Biochemist: A phenylalanine on one strand anchors this site on our target, a PepSY domain-containing protein from Alphaproteobacteria. The binder is a nanobody, numbered sequentially along its chain.

Target sequence: MVLVLLSLPPARAQQAEVKEAAQSFNCKPTKLEVMKQVTGRMPETLYKVSCATPKDAFVLVQCRNRTCTVIR

Starting binder, our first running best: DVQLVESGGGLVQPGGSLRLSCAASGFTISPYIMSWFRQAPGKEREFIGAITSDGRTTYYAVSEKGRFTISRDNSKNTLYLQMNSLRPEDTAVYYCAAIRVTRGEDGGSATVYWGQGTLVTVSS

In silico complex, binder last:
Amino acid sequence: MVLVLLSLPPARAQQAEVKEAAQSFNCKPTKLEVMKQVTGRMPETLYKVSCATPKDAFVLVQCRNRTCTVIR
Amino acid sequence: DVQLVESGGGLVQPGGSLRLSCAASGFTISPYIMSWFRQAPGKEREFIGAITSDGRTTYYAVSEKGRFTISRDNSKNTLYLQMNSLRPEDTAVYYCAAIRVTRGEDGGSATVYWGQGTLVTVSS
Repeated sequence: MVLVLLSLPPARAQQAEVKEAAQSFNCKPTKLEVMKQVTGRMPETLYKVSCATPKDAFVLVQCRNRTCTVIR
Repeated sequence: DVQLVESGGGLVQPGGSLRLSCAASGFTISPYIMSWFRQAPGKEREFIGAITSDGRTTYYAVSEKGRFTISRDNSKNTLYLQMNSLRPEDTAVYYCAAIRVTRGEDGGSATVYWGQGTLVTVSS
């Protein structure tokens, strides 16, 4: 299938996944900030996602192996 | 009456060390991810690192390059930041935060408490 050629998500696709992960924990995302980024064979990015609701809240989202999960 | 109170800040010479504490009252830190941030004047709040609720995993911002160590003692309801090899650019107000995320039938939730901050000044 031609869609298999999309083997690497663009930066906007990863940010969308990060926002969706935060939303699953009732965080309405307002700002994504990269806290840590490891490049190479096993790239890893840690995001801080600020929330509009709850007020003054944030969540941490780790993206590794093309999977983003909220750190618990 | 939920509160996080940072302590241990002060004036230290470059190359020195400092240990910050963050004591929680009105709740227990056991189920929370604990984290440290800092904010220098005129700059945005900067992530330093975080430690998982069971204390088994720590995450550090790349910029600290192993100079800082986060630990927690759930029995004392306290989070710690050990800072070594301090530099003038480490001058900032240091904040702790407690973060708890849950997934449940009401949808997920995120709870965050912030401390008031403690000033660290690194100057010769």

Structural biologist: That is target Phe58, surrounded by binder Phe37, Ala97, Ile99, Val112 and Trp114. These structures and binding outcomes are all computed, with no measurements behind them.

Biochemist: How does the p.Tyr59Asn mutant bind compared with the running best?

Structural biologist: About equally, by prediction. In CDR2, tyrosine rests against target Leu46 and Ile71. Asparagine keeps the Leu46 contact and hydrogen-bonds to target Lys36, perhaps offsetting the lost packing.

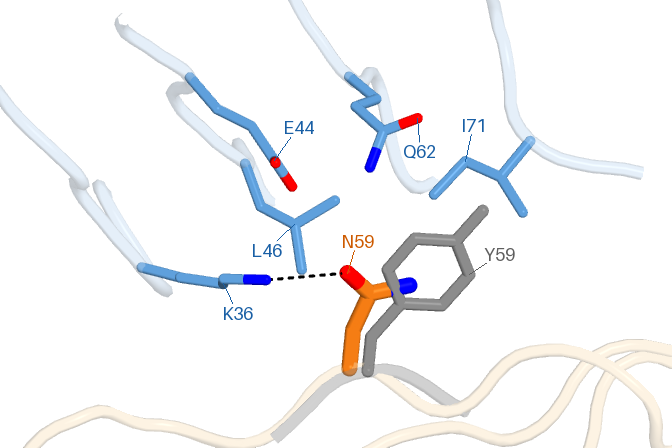
The p.Tyr59Asn edit, old side chain gray and new orange, with target Lys36, Leu46 and Ile71 in blue. Throughout, dashed lines are the polar contacts of just the one model drawn; some don't hold up in repeat predictions, and the text doesn't count them.

Biochemist: Claim: p.Ser109Tyr makes a better binder. Agree or disagree?

Structural biologist: Disagree; predicted binding is about equal. This CDR3 serine only grazes target Phe25 and Asn26, and the much larger tyrosine does no more.

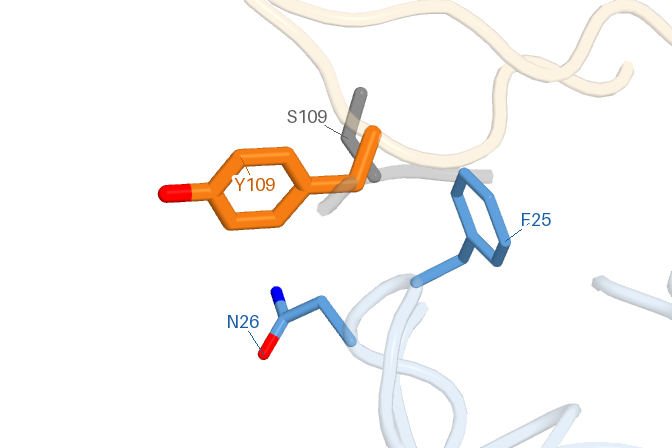
The p.Ser109Tyr edit with target Phe25 and Asn26.

Biochemist: Is p.Val101Ile favourable or unfavourable?

Structural biologist: Neither; it is modelled as neutral. In CDR3, valine meets target Phe25, Val59, Val70 and Arg72. Isoleucine retains only Phe25, but binder Phe47 gains contact with target Leu60, which may compensate.

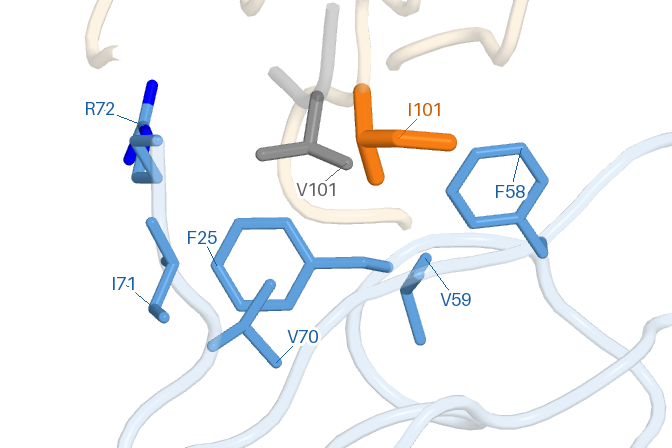
The p.Val101Ile edit with target Phe25, Val59, Val70 and Arg72.

Biochemist: Suppose p.Gly108Leu is introduced. What happens?

Structural biologist: Little change in binding is expected. The CDR3 glycine skims target Ser24, Phe25 and Asn26. With leucine, the binder sits differently and that residue merely brushes target Gly40.

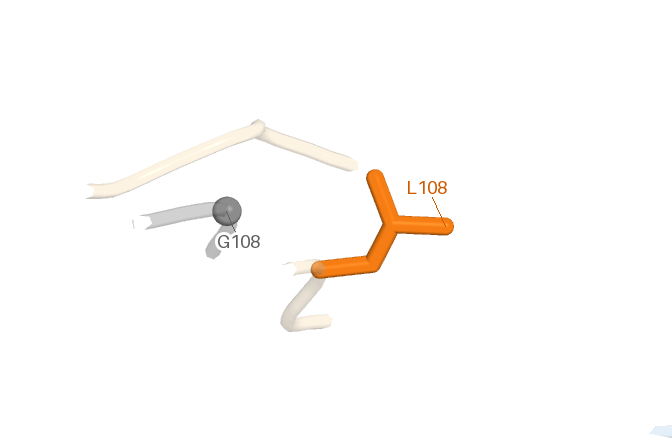
The p.Gly108Leu edit, with the old binder overlaid on the new pose.

Biochemist: Could you say whether p.Arg103Phe is favourable?

Structural biologist: It is predicted to be neutral. The CDR3 arginine hydrogen-bonds to Ser24 and leans on Phe25, both in a target helix. The mutant cannot be placed reliably, so its contacts offer no explanation.

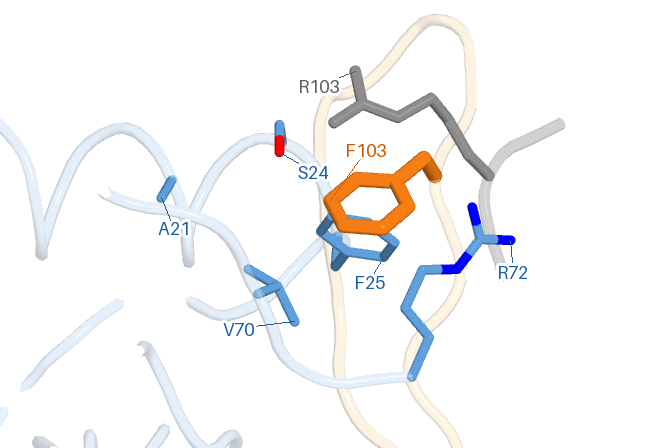
The p.Arg103Phe mutant overlaid on the earlier pose, with target Ser24, Phe25 and Arg72.

Biochemist: What happens when the binder carries p.Thr52Ser?

Structural biologist: Computed binding stays level. This CDR2 threonine hardly reaches target Arg72, and serine makes no consistent contact, so the missing methyl group probably contributes little.

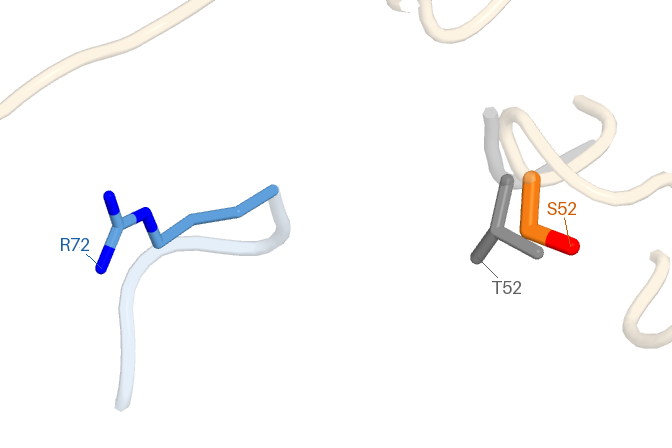
The p.Thr52Ser edit with target Arg72.

Biochemist: Describe how p.Tyr59Met compares with the running best.

Structural biologist: It is predicted to bind much the same. Methionine lies against target Leu46 and Ile71 just as tyrosine does, suggesting that this patch does not require an aromatic ring.

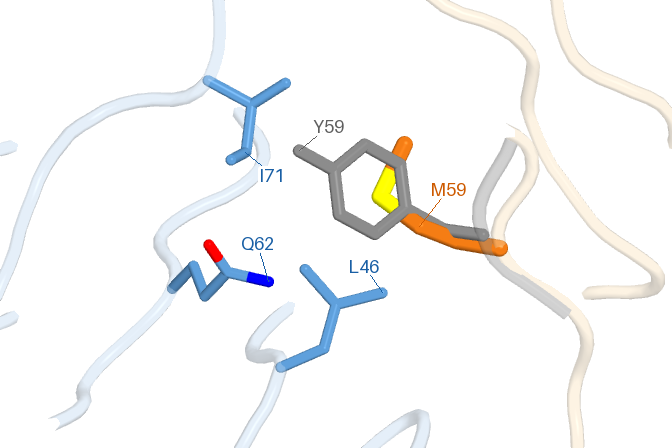
The p.Tyr59Met edit with target Leu46, Gln62 and Ile71.

Biochemist: Claim: p.Ser35Arg makes a better binder. Do you agree?

Structural biologist: No, predicted binding is worse. This CDR1 serine sits at the fringe of target Phe58. A long, charged arginine may fit poorly beside that ring, but the mutant's placement is too uncertain to confirm this.

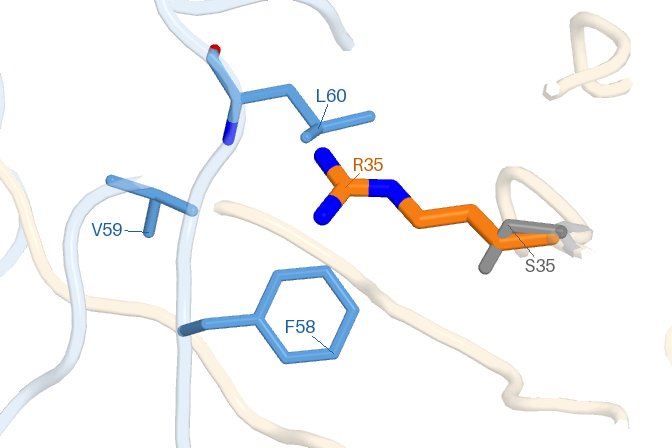
The p.Ser35Arg mutant overlaid on the earlier pose, with target Phe58, Val59 and Leu60.

Biochemist: State whether p.Ser109Leu is favourable or unfavourable.

Structural biologist: Neither, by prediction. Like serine, leucine makes only glancing contact with target Phe25 and Asn26, so its extra hydrophobic surface apparently goes unused.

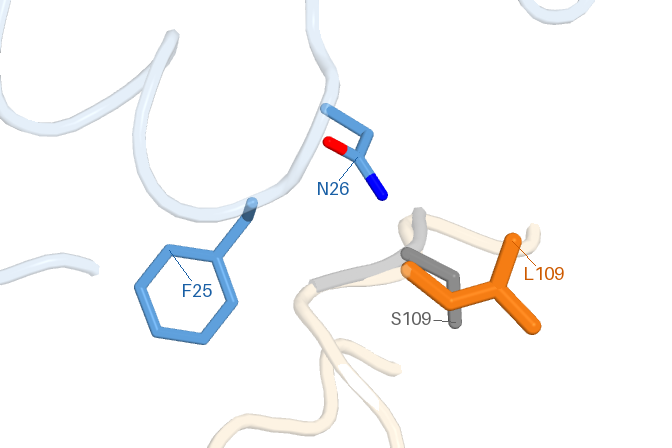
The p.Ser109Leu edit with target Phe25 and Asn26.

Biochemist: Suppose the edit is p.Gly108Ala. What follows?

Structural biologist: Expected binding hardly changes. As with leucine here, the pose shifts, exchanging faint contacts with target Ser24, Phe25 and Asn26 for a faint one with Gly40.

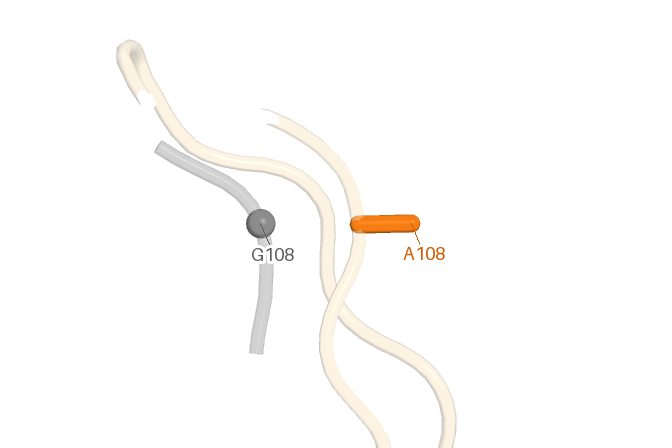
The p.Gly108Ala edit, with the old binder overlaid on the new pose.

Biochemist: Is p.Ile33Thr a favourable change?

Structural biologist: It is modelled as neither helpful nor harmful. In CDR1, isoleucine rests on Ile71 and Arg72, the target's last residues. Threonine trades that packing for a hydrogen bond to the Arg72 backbone, apparently an even exchange.

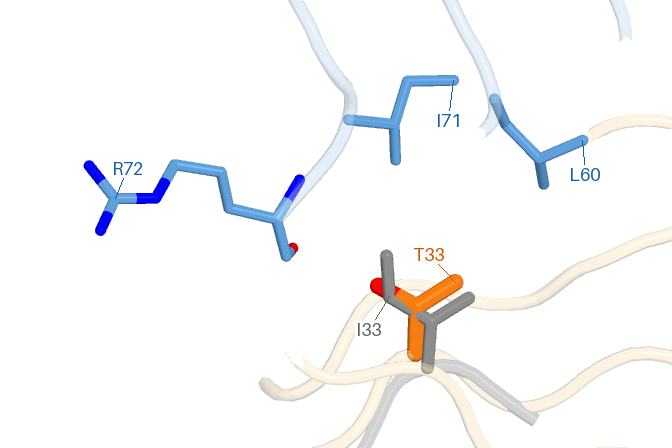
The p.Ile33Thr edit with target Leu60, Ile71 and Arg72.

Biochemist: What happens to binding with p.Arg103Thr?

Structural biologist: It is predicted to stay level, so the start remains the running best. Threonine loses arginine's hydrogen bond to target Ser24 but still meets Phe25, suggesting that bond is dispensable.

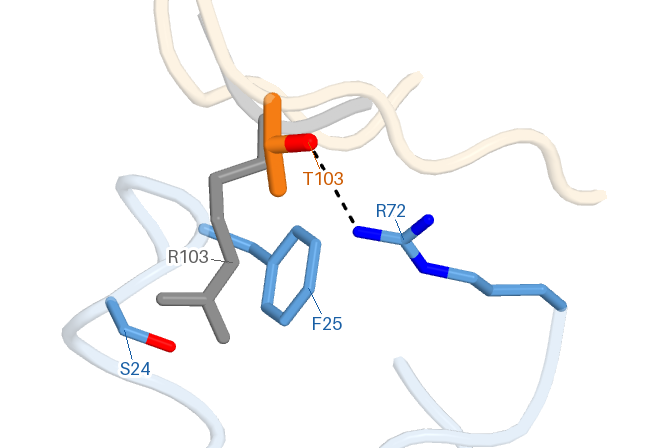
The p.Arg103Thr edit with target Ser24, Phe25 and Arg72.

Biochemist: How does p.Ser109Pro bind compared with the running best?

Structural biologist: More tightly, by prediction, and it becomes the running best. Proline itself only brushes target Asn26, Thr53 and Pro54, where serine brushes Phe25 and Asn26. Elsewhere, however, backbone-to-backbone hydrogen bonds now join binder Ser53 to target Arg72 and binder Gly104 to target Ser24, and the backbone of binder Thr102 bonds to target Asn26.

In exchange, binder Glu44 loses its salt bridge to target Lys31, and binder Val101 loses its packing against target Val70 and Arg72. Proline's ring restricts the backbone, so it may hold CDR3 in a shape suited to hydrogen bonding, which tyrosine and leucine would not enforce.

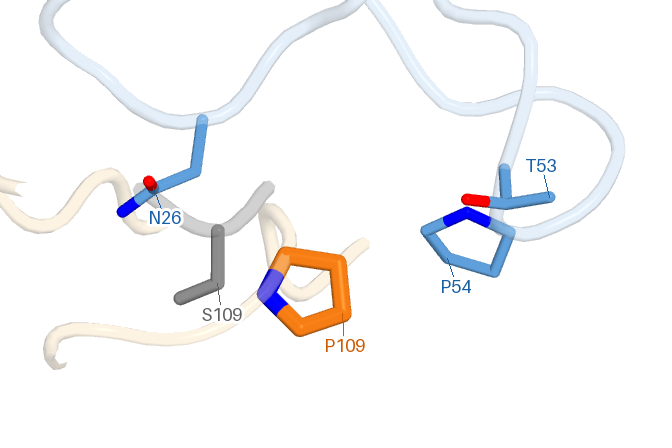
The p.Ser109Pro edit, old binder overlaid on the new pose, with target Asn26, Thr53 and Pro54.

Biochemist: Claim: adding p.Ile33Val makes a better binder. Agree or disagree?

Structural biologist: Agree; predicted binding is far better, and p.Ile33Val/p.Ser109Pro becomes the running best. Both side chains lie against target Ile71 and Arg72, so the contacts do not explain the gain. Valine, one carbon smaller, may fit more comfortably while staying nonpolar. Threonine is similar in size and polar, but that mutant lacks binder Pro109, so the comparison is imperfect.

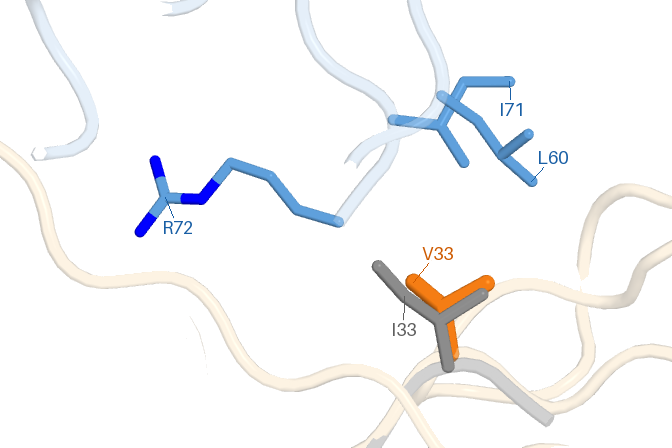
The p.Ile33Val edit with target Leu60, Ile71 and Arg72.

Biochemist: On that background, is p.Pro109Ser favourable or unfavourable?

Structural biologist: Unfavourable, by prediction, so proline stays. Light contacts with target Asn26, Thr53 and Pro54 give way to light ones with Phe25 and Asn26. The backbone hydrogen bonds from binder Thr102 to target Asn26 and binder Gly104 to target Ser24 disappear, as does binder Val62's contact with target Lys36. This supports the idea that proline acts through loop shape.

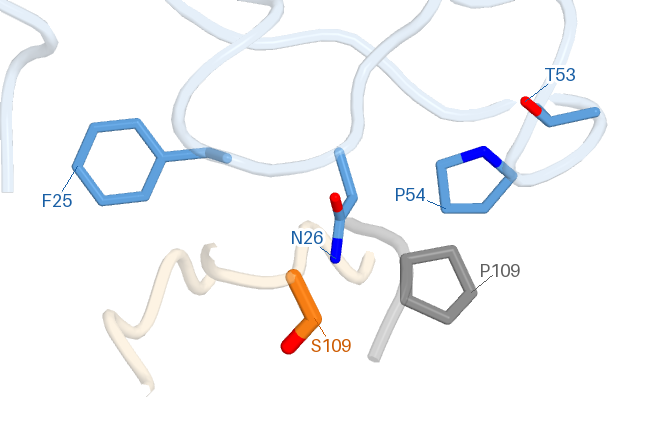
The p.Pro109Ser edit with target Phe25, Asn26, Thr53 and Pro54.

Biochemist: What happens when the running best carries p.Ala110Trp?

Structural biologist: Computed binding deteriorates, so alanine stays. This CDR3 alanine lightly touches target Phe25, Asn26, Cys51, Pro54, Ala57 and Val59. Tryptophan presses against target Cys27, Cys51, Pro54, Ala57, Phe58 and Val59, but binder Thr102 and Gly104 lose their backbone hydrogen bonds to target Asn26. Its bulk may displace the loop, costing more than the added packing returns.

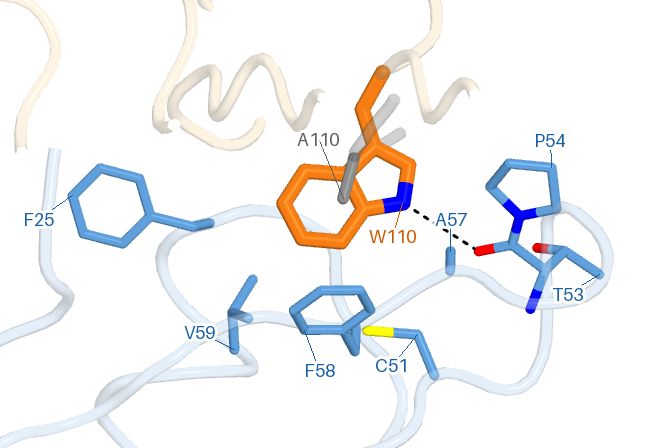
The p.Ala110Trp edit with target Phe25, Cys51, Pro54, Ala57, Phe58 and Val59.

Biochemist: Which design is best overall?

Structural biologist: It is p.Ile33Val/p.Ser109Pro, predicted to bind far better than the start, with moderate confidence in the modelled interface.

Final sequence: DVQLVESGGGLVQPGGSLRLSCAASGFTISPYVMSWFRQAPGKEREFIGAITSDGRTTYYAVSEKGRFTISRDNSKNTLYLQMNSLRPEDTAVYYCAAIRVTRGEDGGPATVYWGQGTLVTVSS

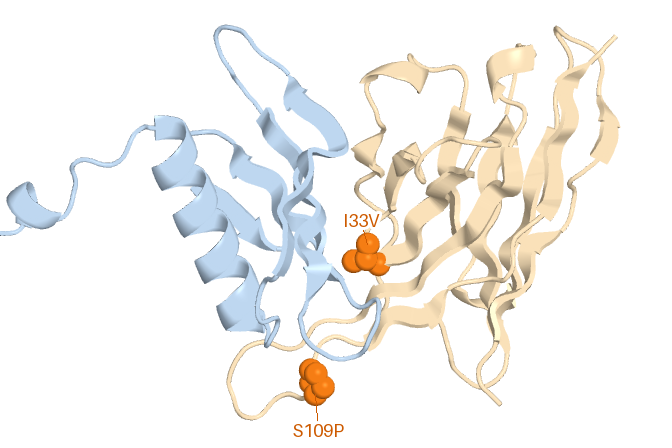
The whole final complex, target pale blue and binder pale orange, with the side chains of binder Val33 and Pro109 as orange spheres.

Biochemist: What does this target want from a binder?

Structural biologist: The predictions favour a hydrophobic face over the target's strands. Binder Phe37, Ala97, Ile99, Val112 and Trp114 surround target Phe58, and binder Phe47 covers target Met35 and Leu46, although no mutant tests those positions. Binder Val101 adds nonpolar contact with target Phe25, Val59 and Val70.

They also favour a small, branched, nonpolar valine at binder position 33, against target Ile71 and Arg72, and proline at binder position 109, which appears to help the CDR3 backbone hydrogen-bond to target Ser24 and Asn26. On the starting background, binder positions 52, 59, 101, 103 and 108 accept the replacements discussed without predicted gain.

They disfavour arginine at binder position 35 and tryptophan at 110, where the small serine and alanine fare better. Extra side-chain contact looks a poor bargain when it costs the loop its backbone hydrogen bonds.